# A nanobody against an Hsp90 activator homologue domain

The target is a Bacillales protein containing an Activator of Hsp90 ATPase homologue 1/2-like C-terminal domain.

Target sequence: MEVPRQGLLPDIRMMQVVDFPIQKVWEAIATSEGIAAWFMLNDFKPALGHMFFVDASPIGLIPCKVTLIDPPNRLSYEWGKDWLLTFELRDLDGQTELTVVHSGWDVNKVAESGRTHTVAHEKLSLAWTVLINRLVRRAIKK

Starting nanobody: QVQLVESGGGLVQAEGSLRLSCLVSGDISDSYVLGWYRQAPGKQREFVARIFSNDLTSYADSVRGRFTISKDNSKKTLYLQMGSLQPEDTAVYYCRLISESDYWGQGTQVTVSS

Co-folded model of the target and the binder:
């Protein structure tokens, strides 16, 4: 186990097995309509290097950029100035292992919300459980 | 290189309607957000409505149901249809384009009399 460097917070990592085929879960994370159902309004396109915006009200519009896309298994995009969101899907015989990694944390930085990264990290560590639940209910089951 | 020119403001009585236009000139990327903001005297500029390049929209709570944002890509024009206007809607209305850079128009005055 690697000890975090001074000035850094650990990645937020969440894993959940979802009782749906990998292609259904992929559509929830890698289409504008899917992302809008559980996360934020956006103009995402599933193309490497594509810049897009998400509506993180009340914070405002946040620029994002696709940094990795390997359908149906992996998607990463930058979220704002500091953060990277990574989604990894693995087929488990008709079910899907969904892993979400939220990285780029630094105790010396302030997020777009105006909160320190330390405060935001605590809140988002809890919030990702709620967001993954929304993904299943709103983007996949629909 | 991008310019935004608002038009359509003016004086209108309460419960009336206005349609604002914003002509967008220059080249813009495939991903962008167009929006309307407003600034009343003595207040900070506030968000009113926005439309994404893929036509998704969102609205401030204070205007939801009364205002409609739209765009016409062939005319490179952003619109704000304002209905059920109230004196509280009196402000300078600004067009904004967010893309690789952040652009603002000059503003157009909307005045709603009681």
């Amino acid at each position: 186990m690697e000890v975090p460097r001074q000035g850094l917070l650990p990645d937020i990592r969440m894993m959940q097995v979802v009782d749906f085929p990998i292609q259904k879960v992929w559509e929830a994370i890698a289409t504008s309509e899917g992302i809008a159902a559980w996360f934020m309004l956006n103009d995402f396109k599933p193309a490497l290097g594509h810049m897009f915006f998400v509506d993180a009200s009340p914070i405002g519009l946040i620029p994002c950029k696709v940094t990795l896309i390997d359908p149906p298994n992996r998607l990463s995009y930058e979220w704002g100035k500091d953060w990277l969101l990574t989604f990894e899907l693995r087929d488990l015989d008709g079910q899907t292992e969904l892993t979400v990694v939220h990285s780029g944390w630094d105790v010396n930085k302030v997020a777009e919300s105006g909160r320190t990264h330390t405060v935001a990290h605590e809140k988002l560590s809890l919030a990702w459980t709620v967001l993954i639940n929304r993904l299943v209910r709103r983007a996949i089951k629909k | 290189q991008v310019q935004l020119v608002e038009s359509g403001g003016g004086l209108v009585q309460a419960e009336g309607s206005l349609r604002l236009s914003c002509l967008v000139s220059g080249d813009i990327s495939d991903s962008y957000v167009l929006g309307w903001y407003r600034q009343a005297p003595g207040k900070q500029r506030e968000f009113v409505a926005r439309i994404f390049s893929n036509d998704l929209t969102s609205y401030a709570d204070s205007v939801r149901g009364r205002f409609t944002i739209s765009k016409d890509n062939s005319k490179k024009t952003l619109y704000l249809q304002m209905g059920s206007l109230q004196p509280e809607d009196t402000a300078v209305y600004y067009c904004r384009l967010i893309s690789e850079s952040d652009y603002w128009g000059q503003g157009t005055q909307v005045t709603v009399s009681s």

The site spans helical S32, E33 and A36, loop residues L41, N42, D43 and S57, and strand residues M51 to D55 and L61. Both chains are numbered sequentially, without an antibody scheme.

All structures and binding changes here are computed, not measured. Each candidate mutates the best binder so far, called the template, and is compared with it.

## 1. I98T

Is I98T predicted to be the better binder?

Prediction: Yes, better. In CDR3, isoleucine packs against target F53, while threonine contacts both F53 and L61. The smaller branched side chain may fit this hydrophobic patch more easily. I98T enters the template.

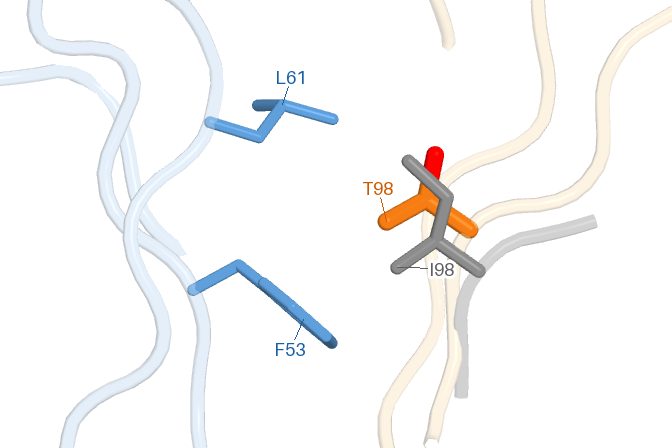
I98T beside target F53 and L61, with the old side chain gray, the new orange and target residues blue. Each close-up shows one of several predicted models, with close polar atoms joined by dashes; only those that persist from model to model count as bonds in the text.

## 2. N54R and T98I

Does N54R with T98I compromise binding?

Prediction: Yes, severely. The model cannot place this candidate reliably. The template's N54, in CDR2, hydrogen-bonds to target S32 and the N42 backbone and rests against D43. Arginine may be too long for that niche, but T98I also undoes the previous gain, so the blame cannot be cleanly assigned.

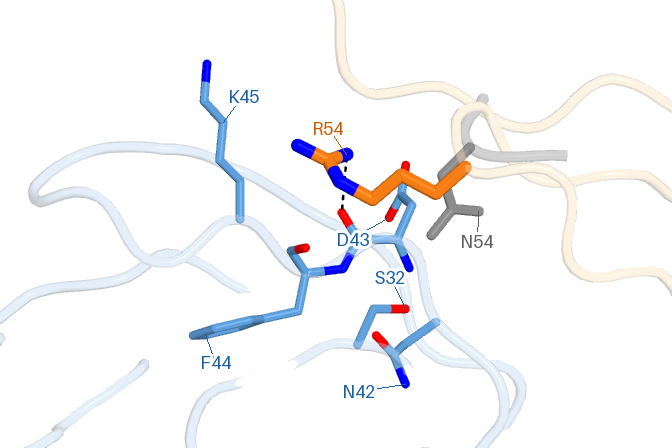
N54R with target S32, N42 and D43.

## 3. S58A and T98V

Does S58A with T98V bind more tightly or more loosely?

Prediction: Neither; it binds about as well. In CDR2, serine 58 grazes target L41 and D55, alanine only L41. Valine 98 keeps threonine's contacts with target F53 and L61, suggesting that size and shape matter more there than the hydroxyl. The template stays.

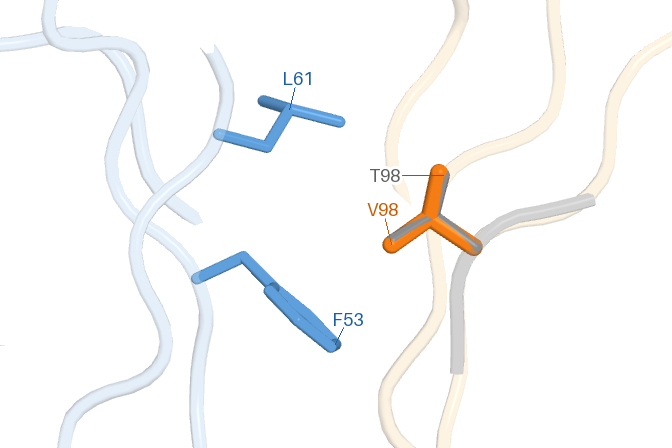
T98V against target F53 and L61.

## 4. L56Q

How does L56Q look for binding?

Prediction: Promising; binding improves. Leucine in CDR2 only brushes target S32, L41 and N42. Glutamine hydrogen-bonds to S32 and the N42 backbone, so its amide seems to use polar partners that leucine cannot. L56Q is carried forward.

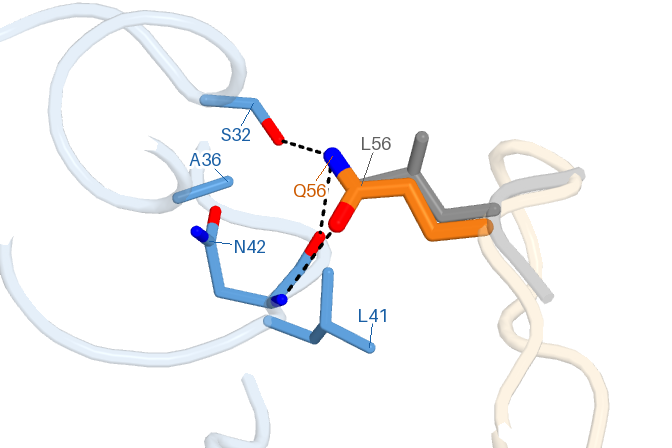
L56Q among target S32, A36, L41 and N42.

## 5. S99A

Is S99A predicted to bind more strongly?

Prediction: No, it appears comparable. Serine and alanine at this CDR3 position both skim target F53, so the hydroxyl apparently contributes little. The template keeps serine.

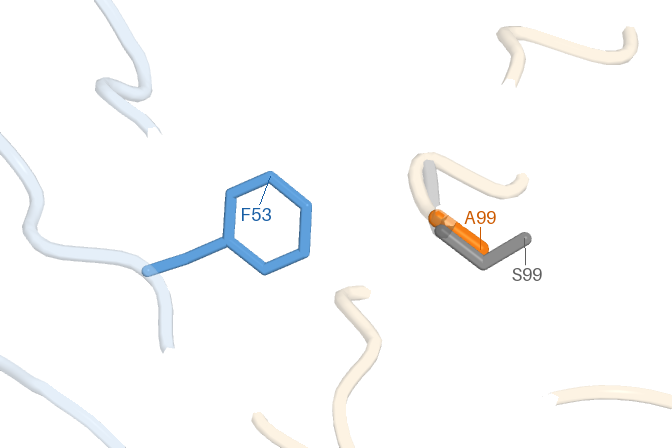
S99A near target F53.

## 6. F52L and S99L

In which direction do F52L and S99L push binding?

Prediction: Steeply downward. Binder F52, in CDR2, lies across target L41, N42, D43, F53, D55 and L61, whereas leucine reaches only N42 and D43. Binder Y32 also loses its backbone hydrogen bond to target D43. Position 99 still just grazes target F53, so losing the broad aromatic ring is the likelier cause, though neither mutation is tested alone.

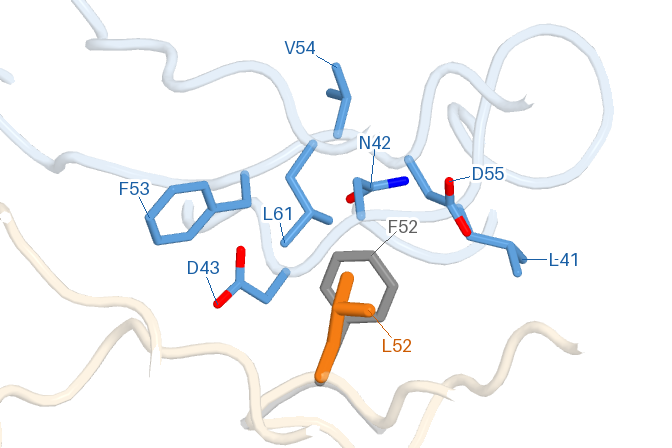
F52L with target L41, N42, D43, F53, D55 and L61.

## 7. Y32D and Q56H

Is Y32D with Q56H predicted to be the better binder?

Prediction: No, far worse. Aspartate 32, in CDR1, loses the backbone hydrogen bond to target D43 and may repel that acid. Histidine 56 keeps the bond to the target's N42 backbone but merely rests against S32. The binder shifts, losing its S31 hydrogen bonds to target D43 and the M51 backbone, and its F52 contact with target D55. Either mutation could contribute.

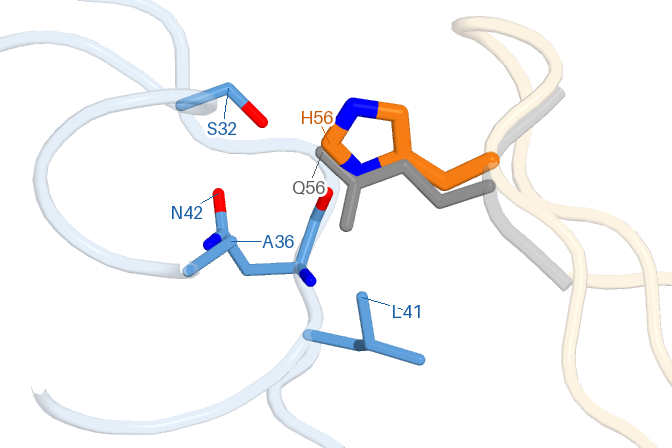
Q56H among target S32, A36, L41 and N42.

## 8. S31L and R50H

Does S31L with R50H compromise binding?

Prediction: Yes, badly. No dependable binding arrangement emerges. In the template, S31 of CDR1 hydrogen-bonds to target D43 and the M51 backbone, while R50 of CDR2 forms a salt bridge with target D55 and lies against L61. Leucine has no hydroxyl, and histidine is shorter than arginine and mostly uncharged, so two polar anchors are probably lost together.

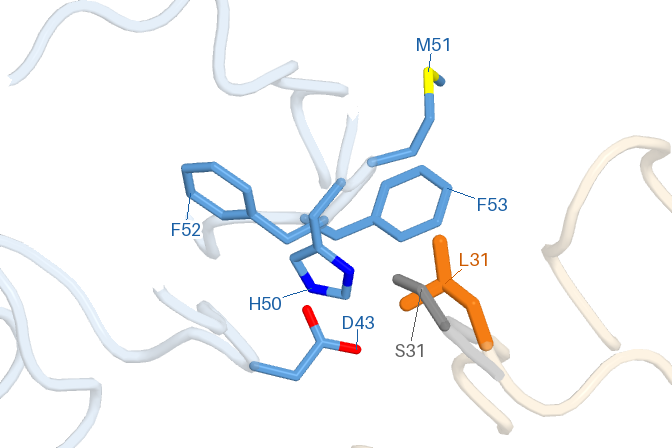
S31L near target D43, M51 and F53.

## 9. Y32H and S99I

Does Y32H with S99I bind more tightly or more loosely?

Prediction: More loosely. Histidine 32 only brushes target D43 and F53, without the backbone hydrogen bond that tyrosine makes to D43. Isoleucine 99, like serine, hardly meets target F53. The lost bond is a plausible cause, although the pair leaves that unsettled.

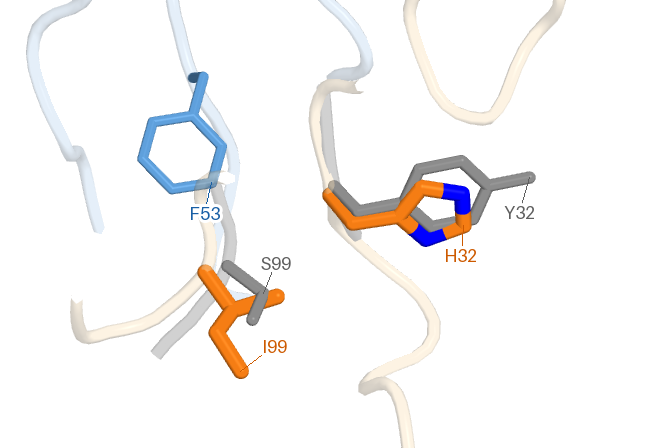
Y32H and S99I near target F53.

## 10. Y32F

How does Y32F look for binding?

Prediction: Unremarkable, with binding about unchanged. Phenylalanine preserves the backbone hydrogen bond to target D43, so tyrosine's hydroxyl seems dispensable. The template retains Y32.

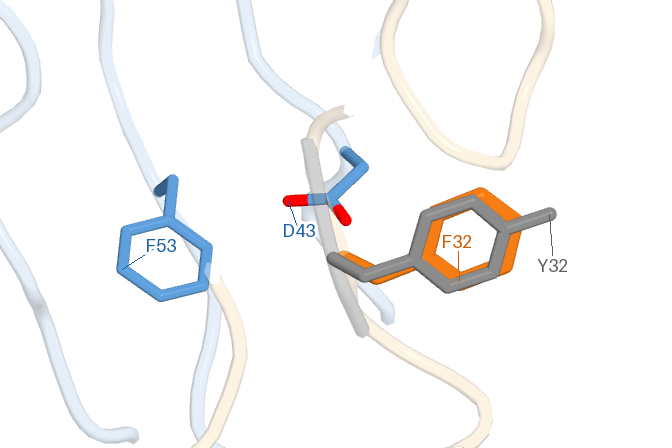
Y32F beside target D43 and F53.

## 11. Y32N

Is Y32N predicted to bind more strongly?

Prediction: No, it appears to bind more weakly. Asparagine only grazes target D43 and F53. The backbone bond to D43 disappears, as does binder Q56's bond to the target's N42 backbone.

Why should a side chain affect a backbone bond? Tyrosine and phenylalanine keep it, while aspartate, histidine and asparagine do not, so a six-membered aromatic ring may hold CDR1 in position.

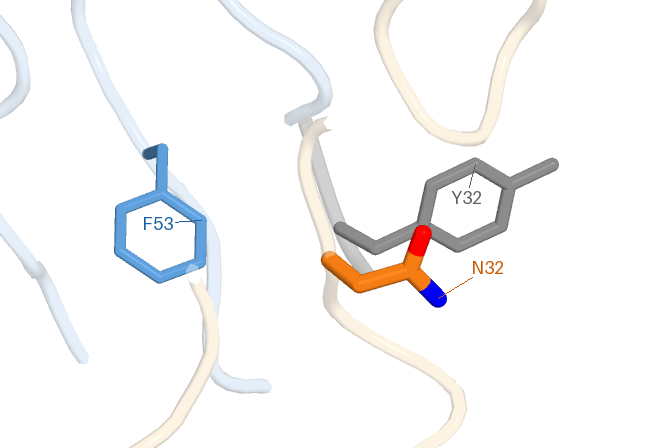
Y32N near target F53.

## 12. S53N and S99T

In which direction do S53N and S99T push binding?

Prediction: Downward. Binder S53, in CDR2, hydrogen-bonds to target D43, but asparagine scarcely reaches it, and binder Y32 loses its bond to D43 too. Threonine 99 remains at the fringe of target F53. The larger amide may fit poorly around D43, though its effect is not isolated.

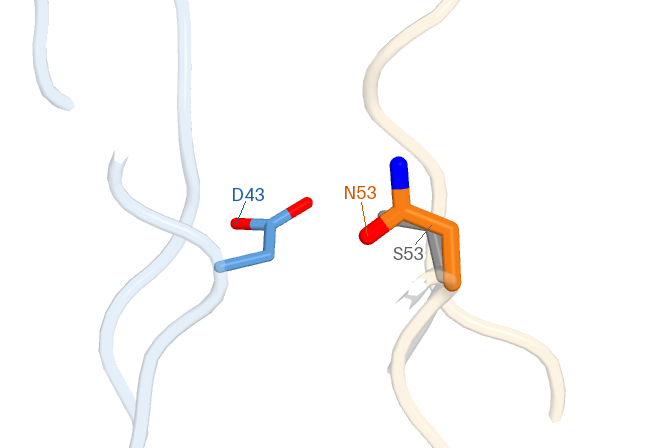
S53N beside target D43.

## 13. T98D and S99K

Is T98D with S99K predicted to be the better binder?

Prediction: No, worse. Aspartate 98 still contacts target F53 and L61, and lysine 99 still only skims F53, but binder Y32 loses its backbone bond to target D43. Placing charge against a hydrophobic patch may be costly even when the contacts persist.

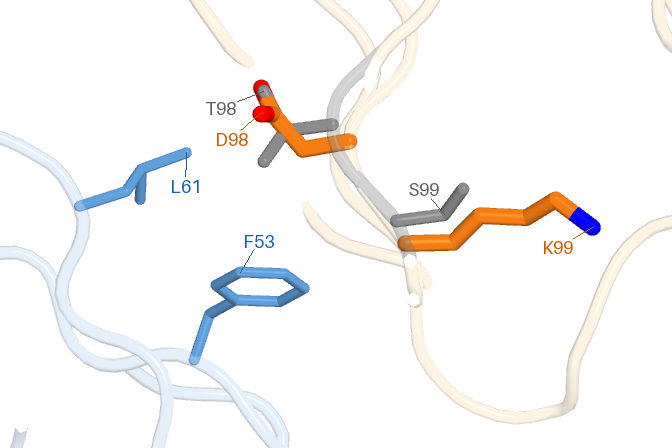
T98D and S99K with target F53 and L61.

## 14. S99A and E100H

Does S99A with E100H compromise binding?

Prediction: No, it is an improvement. Alanine 99 grazes target F53 as serine does, and neither glutamate nor histidine at CDR3 position 100 holds a steady contact with the target. Since S99A alone makes little difference on this template, E100H probably supplies the gain. The contacts do not explain it, though removing a negative charge could help at a site containing D43 and D55. Both mutations join the template.

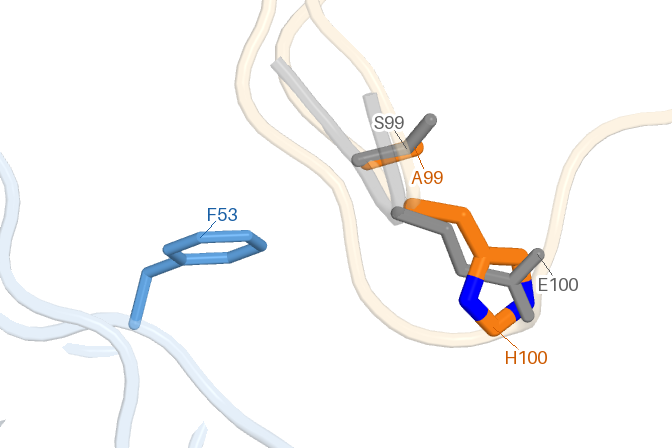
S99A and E100H with target F53.

## 15. Y32F and S58G

Does Y32F with S58G bind more tightly or more loosely?

Prediction: More tightly. Phenylalanine 32 keeps the backbone bond to target D43. Serine 58 hydrogen-bonds to target D55 in this template, and glycine gives that up, only brushing L41. Meanwhile, binder Q56 gains a bond to the target's S32 backbone.

Y32F alone is neutral on an earlier template, so glycine's flexibility may be letting CDR2 settle, but S58G is never tested alone. Both are carried forward.

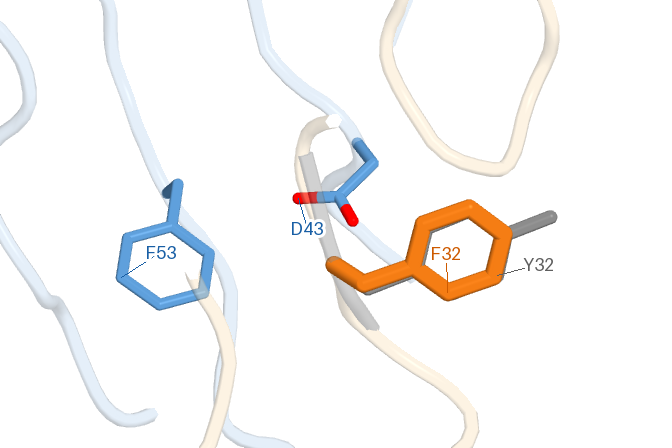
Y32F next to target D43 and F53.

## 16. Q56L

How does Q56L look for binding?

Prediction: Poor; binding deteriorates. Glutamine hydrogen-bonds to target S32 and the backbones of S32 and N42, and packs against L41. Leucine makes only glancing contact with these residues and A36. This mirrors candidate 4 and supports a role for the amide. Q56 stays.

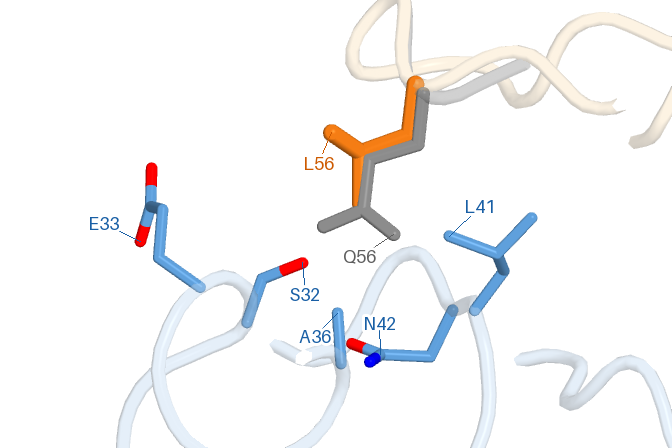
Q56L among target S32, E33, A36, L41 and N42.

## What this target wants

The best design is candidate 15, carrying Y32F, L56Q, S58G, I98T, S99A and E100H. It is predicted to bind far better than the starting nanobody, with a confidently modelled interface.

Final sequence: QVQLVESGGGLVQAEGSLRLSCLVSGDISDSFVLGWYRQAPGKQREFVARIFSNDQTGYADSVRGRFTISKDNSKKTLYLQMGSLQPEDTAVYYCRLTAHSDYWGQGTQVTVSS

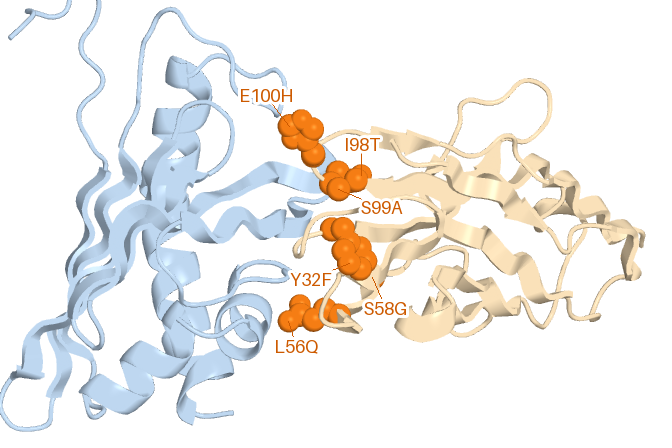
The final complex, with the target pale blue, the binder pale orange and side chains that differ from the start as orange spheres.

The predictions favor a hydrophobic center in which binder F52, V33 and a small branched residue at 98 cover target F53 and L61. Around it, they favor closely fitted polar groups. Binder S31, S53 and the backbone of residue 32, best kept as phenylalanine or tyrosine, hydrogen-bond to target D43. The amides of binder N54 and Q56 engage target S32 and the N42 backbone, and binder R50 pairs with target D55. Glycine at 58 and histidine at 100 appear helpful, probably indirectly, while serine or alanine suffices at 99.

They most clearly disfavor leucine at binder position 56 and asparagine at 32. Paired mutations also argue, less directly, against shrinking binder F52, enlarging S53 or N54, replacing S31 and R50, and putting charge at 98 and 99.